Side-chain edits in a nanobody designed against FAD assembly factor SdhE

The target was FAD assembly factor SdhE from Hyphomicrobiales.

Target sequence: MNDALIIRKKQLLYRANHRGIKEMDIIIGGYADAFIMDMPVDVLDEFEKIMSELDRDLLTWFVGEVEVPAHIKSPLFDTILQHTIDRQKNK

Starting nanobody, numbered sequentially along the chain: QLQLVESGGGLVQAGGSMRLSCAASRNIDHMIVGWHRQAPGKQRELVAKILGDATHFADSVKGRFTISRDNTKNTVYLQMNSLKVEDTAVYYCAALDLYESRQYWGQGTQVTVSS

Predicted structure:
């Protein structure tokens, strides 16, 4: 993993944990804490795309108030909330 | 431990309205809180849920039911309008603590819709 990639991952980790609402810190930040350093670049690109959306929009998509738009809909998006639901159960 | 206590159930005529309350024993600000129902002989089904100010409804109740929360009272409300006999069920409050990844349930409250 080159220095530029490590720096990018650290910057995204900071952004994932400094959200505008606490629920997104828990969901987005928690996923990043667990996985971001191990993400291959293509997964990191997808994660960055998801986390770059507005926190209010992310909230409505995770809850199911609004249908997830096609450019966000992905196995990764589905996994992010599910990781939050499951992480304490695995202890 | 989190305790959830449902109230507001009872008998109502079809076309009527009823409001259920779910009072939590502590802060529920960061939880997915929802209502499920179980009619006789059927499996429990999701009715509505809320996280922050975002909501989701089962298709069978969309447009007739609303859900809201009052964080100062640690309470979530289900407003049920245009009630149908098919809405007859025991209604359960559930809260999923996203921080602890733990689900809690209330005892249930009976809603009976008569024709």
């Amino acid at each position: 993993m080159n220095d530029a990639l490590i720096i990018r991952k650290k910057q995204l980790l900071y952004r994932a944990n400094h959200r505008g609402i606490k629920e997104m810190d828990i969901i987005i930040g928690g996923y990043a804490d667990a996985f971001i350093m191990d993400m291959p670049v293509d997964v990191l690109d997808e994660f960055e795309k998801i986390m770059s959306e507005l926190d209010r929009d992310l909230l409505t998509w995770f809850v199911g108030e609004v249908e997830v738009p096609a450019h966000i809909k992905s196995p990764l998006f589905d996994t992010i909330l599910q990781h939050t639901i499951d992480r304490q159960k695995n202890k | 431990q989190l305790q959830l206590v449902e109230s507001g159930g009872g008998l109502v005529q079809a076309g009527g309205s009823m409001r259920l309350s779910c009072a939590a024993s502590r802060n529920i600000d960061h939880m997915i809180v929802g209502w499920h129902r179980q009619a006789p002989g059927k499996q429990r089904e999701l009715v509505a849920k809320i996280l922050g100010d975002a909501t989701h409804f089962a298709d069978s109740v969309k447009g007739r039911f609303t859900i809201s929360r009052d964080n100062t009272k640690n309470t979530v409300y289900l407003q049920m309008n245009s009630l149908k006999v098919e809405d007859t069920a025991v209604y359960y409050c559930a809260a999923l603590d996203l921080y602890e990844s733990r689900q809690y349930w209330g005892q249930g409250t009976q809603v009976t819709v008569s024709s």

All structures and binding effects described here were computed rather than measured, and experiments might show otherwise.

1. L51R+A54L was predicted to be severely damaging relative to the starting design, which remained the parent. In the binder's CDR2, Leu51 had rested against target Glu23, Leu59 and Val63, and Ala54 against target Leu59, Thr60 and Val63. The variant could not be placed reliably. Added charge or bulk may have disrupted this largely nonpolar patch, but the edits were not separated.

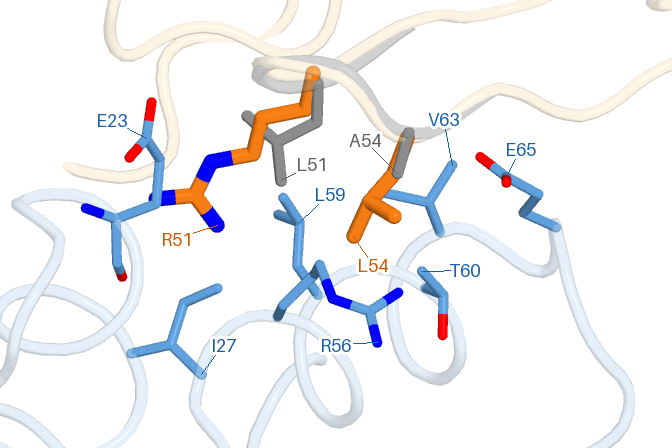
L51R+A54L laid onto the parent's pose, with old side chains gray, new ones orange and target residues, including Glu23, Leu59 and Val63, blue. In every panel, a dashed line is a polar contact in that particular model; the text goes by what most predictions agree on, which may be fewer bonds.

2. M31S+H56K outperformed the parent in silico and replaced it. Binder residue 31 made no stable target contact in either form, while Lys56 kept the packing on target Gly64 but lost the histidine's hydrogen bond to that backbone and its contact with Val63. In CDR3, Leu98 moved from target Ile27 to Ile26, and Tyr99 gained packing and a hydrogen bond with target Lys22, suggesting an indirect benefit.

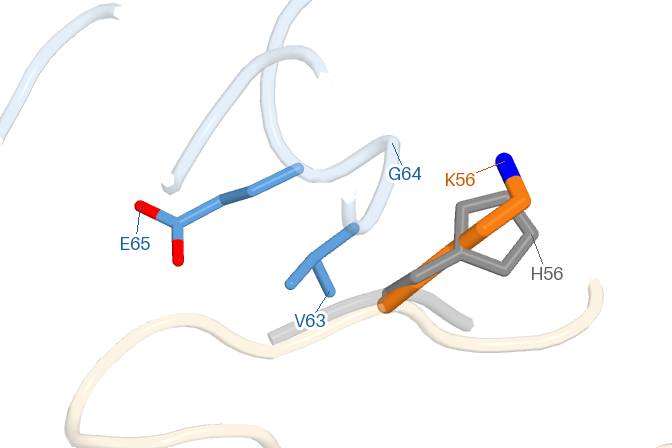
H56K beside target Val63, Gly64 and Glu65.

3. Y99R was predicted to be tolerated, and the parent was retained. Arginine preserved the contact with target Ile26 but replaced tyrosine's hydrogen bond to target Lys22 with a close approach of like charges. A new salt bridge between binder Asp53 and target Arg56 may have compensated.

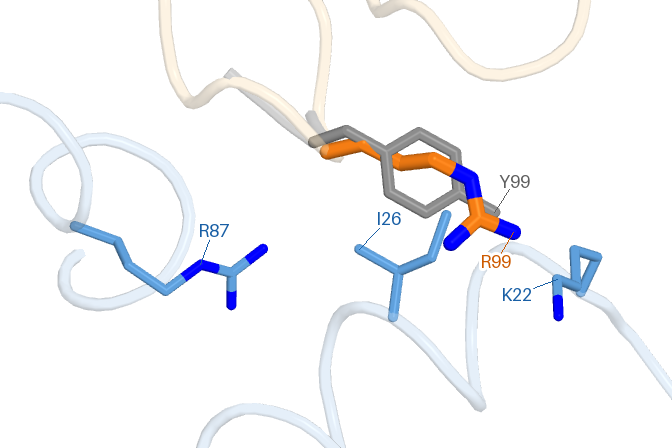
Y99R beside target Lys22, Ile26 and Arg87.

4. G52L gave a predicted gain and was carried forward. Gly52 in CDR2 had only grazed target Glu23, whereas leucine packed against both Glu23 and Leu59, plausibly extending the nonpolar surface beside binder Leu51. Binder Asp53 also formed a salt bridge with target Arg56, while Ala54 lost contact with target Thr60.

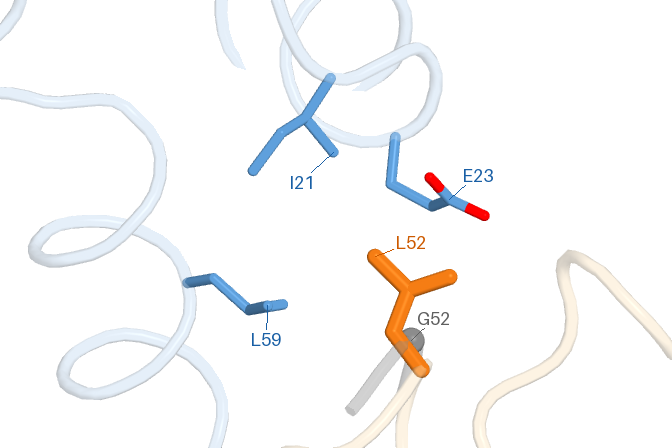
G52L beside target Ile21, Glu23 and Leu59.

5. L51Y produced a large predicted loss and was discarded. Leucine had fitted against target Glu23, Leu59 and Val63, and no dependable arrangement of the complex emerged with tyrosine. The rigid ring and its hydroxyl were probably a poor match for this site.

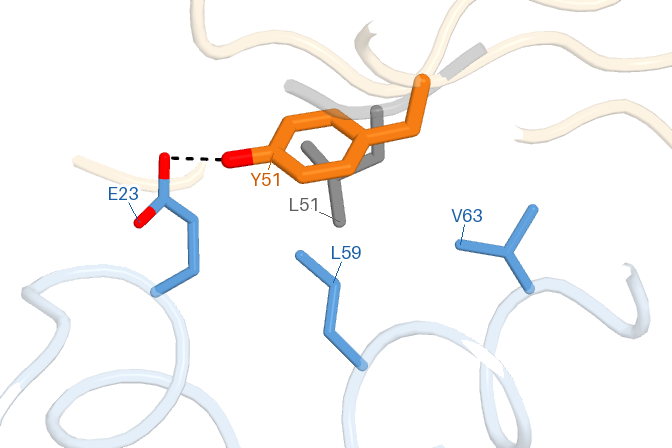
L51Y beside target Glu23, Leu59 and Val63.

6. The reversion K56H was neutral in silico, so Lys56 stayed. Both residues lay against target Val63 and Gly64, and histidine restored the hydrogen bond to the Gly64 backbone without evident benefit. This hinted that M31S had mattered more in variant 2, although the parent had since acquired Leu52.

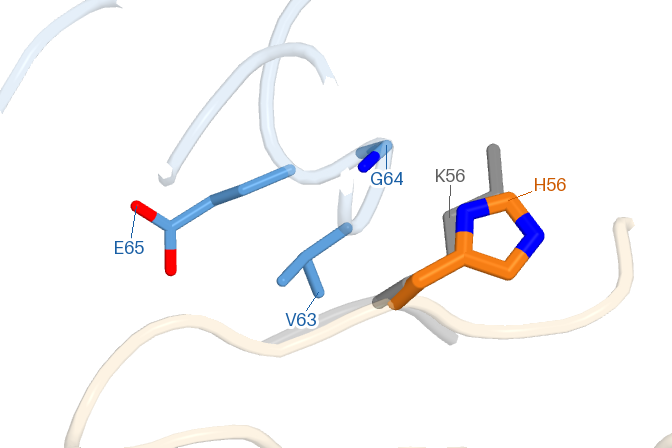
K56H beside target Val63, Gly64 and Glu65.

7. F57Y left the prediction essentially unchanged and was not adopted. Neither aromatic residue at this CDR2 position engaged the target consistently, so the added hydroxyl presumably had no partner there.

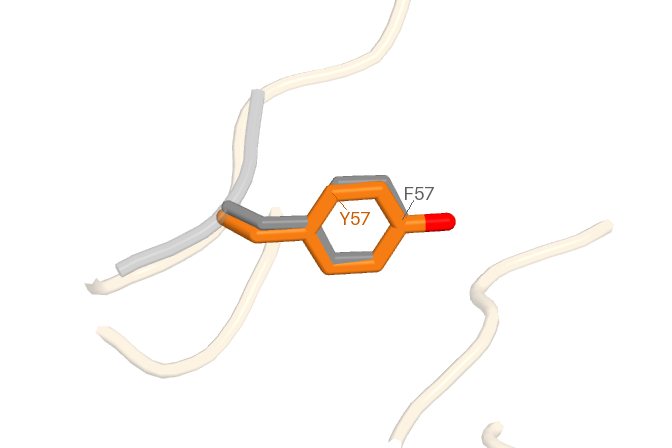
F57Y, with no target residue near enough to be drawn.

8. A54Q+S101Q greatly underperformed the parent in silico and was dropped. Binder Ala54 had contacted target Leu59 and Val63, while Ser101 in CDR3 had hydrogen-bonded to the backbone of target Thr84 and touched Arg87 and Gln88. The variant had no trustworthy binding geometry. Either glutamine might have crowded a site suited to a small residue.

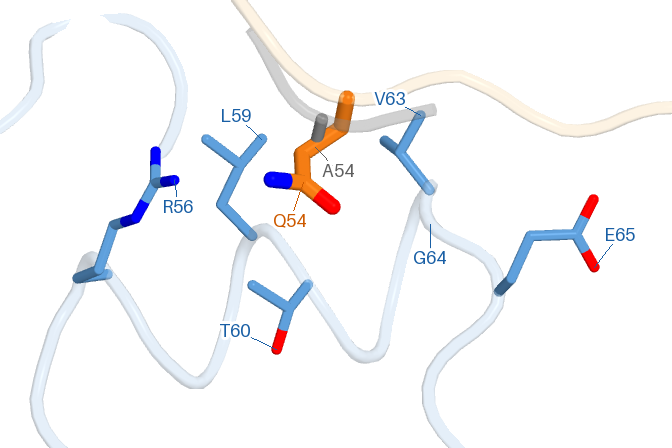
A54Q among target residues including Leu59, Thr60 and Val63.

9. L51K was predicted to be highly damaging, and Leu51 was kept. Leucine's packing against target Glu23, Leu59 and Val63 gave way to an uncertain placement of the binder. Although lysine could in principle pair with Glu23, the cost of putting a charge against two hydrophobic residues probably dominated.

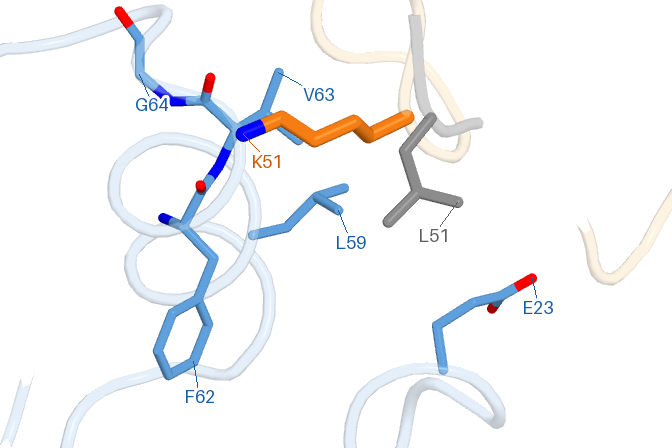
L51K laid onto the parent's pose near target Glu23, Leu59, Phe62 and Val63.

10. L96I was tolerated in silico but did not displace the parent. Leu96 in CDR3 had leaned on target Ile85, whereas isoleucine held no persistent contact. That packing therefore appeared to contribute little.

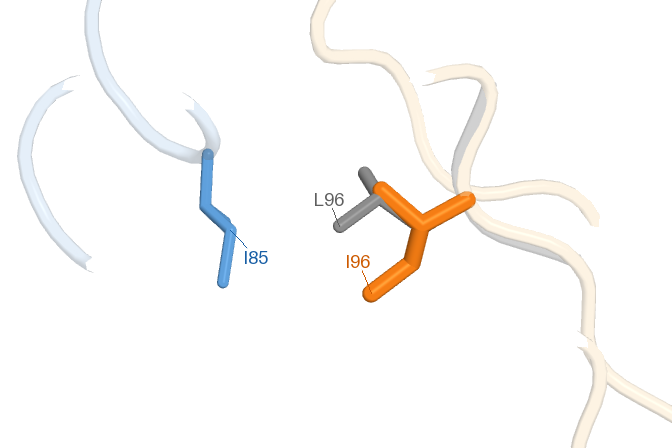
L96I beside target Ile85.

11. D97T was predicted to be advantageous, and the variant became the parent. Neither aspartate nor threonine at this CDR3 position made a lasting target contact, so the contacts did not explain the gain. An effect on loop shape or charge was possible.

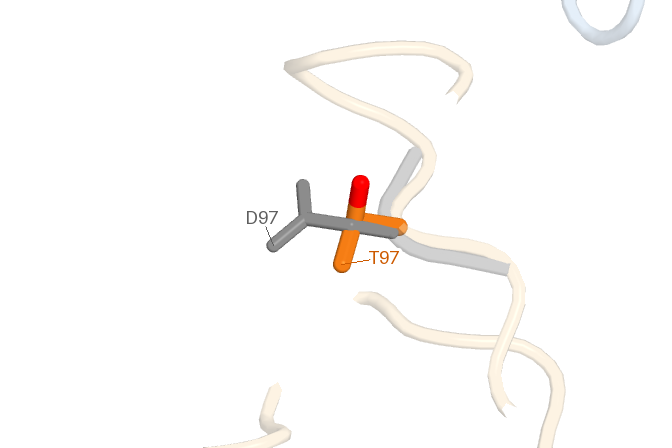
D97T, with no target residue within drawing distance.

12. A54V+S101L incurred a large predicted loss and was set aside. Binder Val54 added target Thr60 and Glu65 to alanine's contacts, while Leu101 touched target Arg87 in place of Gln88 and lacked serine's hydrogen bond to the Thr84 backbone. Hydrogen bonds from the binder's Leu98 backbone to target Arg87 and from Tyr99 to target Lys22 also disappeared. This variant alone could not apportion the damage.

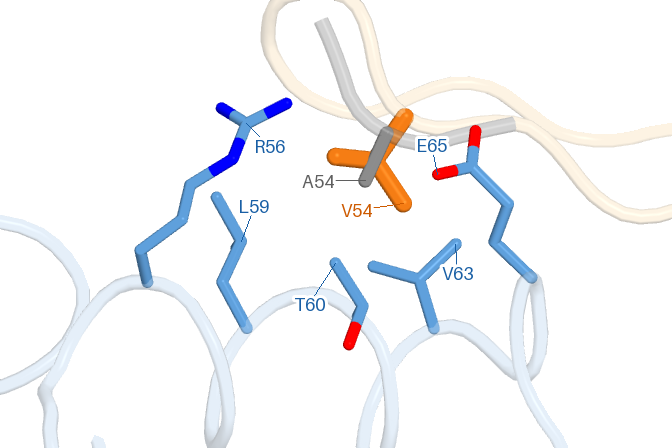
A54V among target Arg56, Leu59, Thr60, Val63 and Glu65.

13. K49E+T55L fell far below the parent in silico and was rejected. In CDR2, Lys49 had only brushed target Val63, but Thr55 had made two hydrogen bonds to target Glu65, one through its backbone. No reliable complex was obtained. Loss of the threonine hydroxyl, or a new negative charge near an acidic part of the target, could have been responsible.

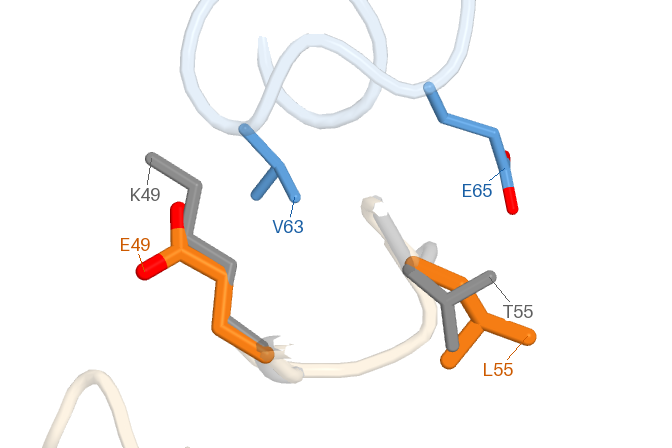
K49E+T55L laid onto the parent's pose near target Val63 and Glu65.

14. S101V was predicted to be strongly damaging and was not kept. Valine lay against target Arg87 and Gln88 but had no hydroxyl to offer the Thr84 backbone. Binder Leu98 and Tyr99 again lost their hydrogen bonds to target Arg87 and Lys22, suggesting that serine helped to position CDR3.

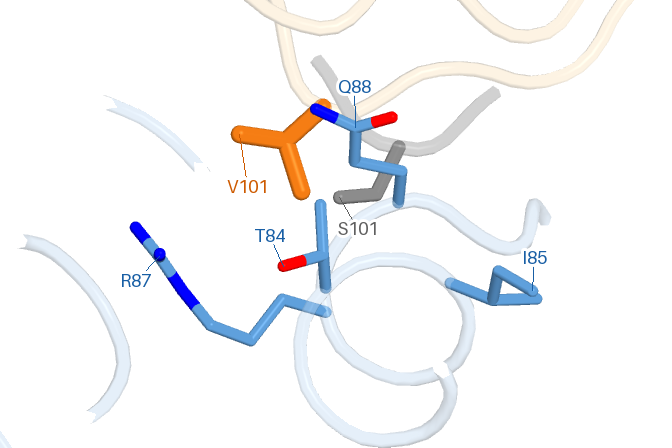
S101V beside target Thr84, Ile85, Arg87 and Gln88.

15. S101L underperformed by a wide margin in silico, leaving the parent in place. Leucine contacted target Arg87, and binder Leu96 reached target Gln88, but the same three hydrogen bonds were lost as with valine. This edit was thus sufficient for a loss like that of variant 12, leaving the effect of A54V unresolved.

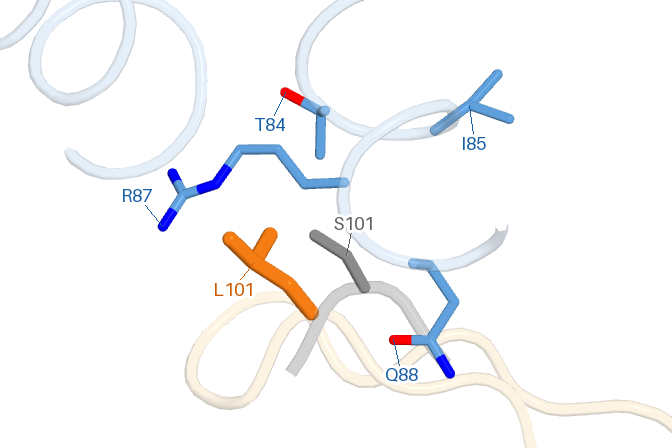
S101L beside target Thr84, Ile85, Arg87 and Gln88.

16. A54R brought a large predicted loss and was discarded. Arginine retained alanine's contacts with target Leu59 and Val63, reached Thr60 and formed a salt bridge with Glu65, but approached the positive charge of target Arg56. Binder Thr55 lost a hydrogen bond to target Glu65, Leu98 its bond to target Arg87, and His30 its packing on target Glu23. Crowding and repulsion apparently outweighed the new ion pair.

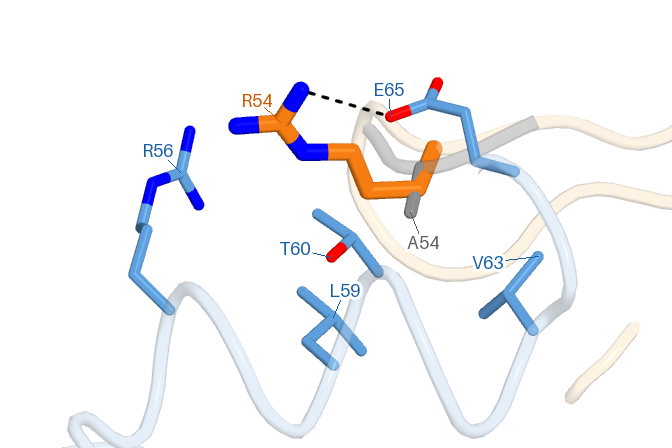
A54R among target Arg56, Leu59, Thr60, Val63 and Glu65.

17. L51M+L96Y was predicted to be severely damaging, and the parent stood. Methionine preserved leucine's contacts with target Glu23, Leu59 and Val63. Binder Tyr96 packed against target Thr84 as well as Ile85 and hydrogen-bonded to both backbones, yet Leu98 lost its bond to target Arg87. The larger ring may have displaced CDR3, although neither edit was tested alone.

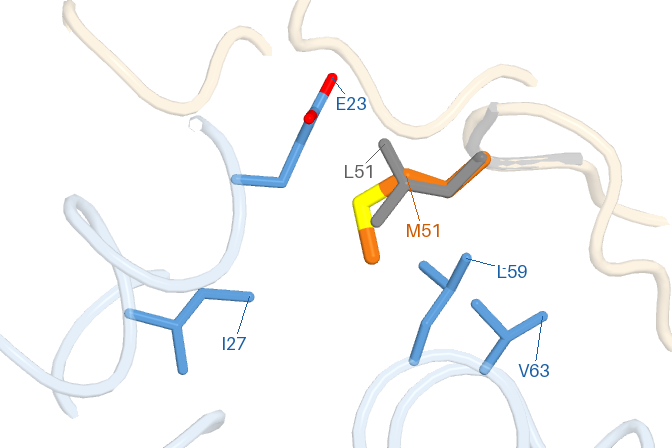
L51M beside target Glu23, Ile27, Leu59 and Val63.

The best design overall was variant 11, which carried M31S+G52L+H56K+D97T and far outperformed the starting design in silico, with a confidently modelled interface.

Final sequence: QLQLVESGGGLVQAGGSMRLSCAASRNIDHSIVGWHRQAPGKQRELVAKILLDATKFADSVKGRFTISRDNTKNTVYLQMNSLKVEDTAVYYCAALTLYESRQYWGQGTQVTVSS

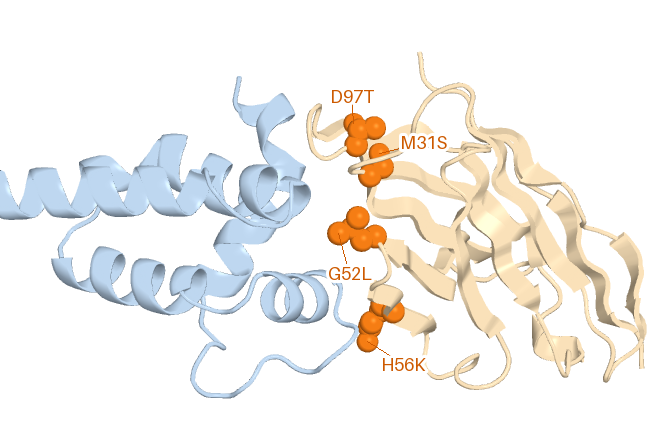
The whole final complex, with the target pale blue, the binder pale orange and side chains that differ from the start as orange spheres.

Taken together, the predictions favored a binder that covered target Glu23, Leu59 and Val63 with aliphatic CDR2 side chains: leucines at 51 and 52, and a small alanine at 54. Polar contacts bordered this patch, with binder Asp53 paired to target Arg56, Thr55 to target Glu65 and His30 to target Glu23. In CDR3, they favored a small hydroxyl-bearing residue, Ser101, for the backbone of target Thr84, and a Leu98 that packed against target Ile26 while its backbone bonded to Arg87. Threonine was preferred to aspartate at binder position 97, and positions 56, 57, 96 and 99 each tolerated a substitution.

The predictions disfavored a charged or aromatic residue at binder position 51, arginine and possibly other bulky residues at 54, and nonpolar replacements at 101. Additional contacts brought no predicted benefit in any variant that lost the hydrogen bond between binder Leu98 and target Arg87.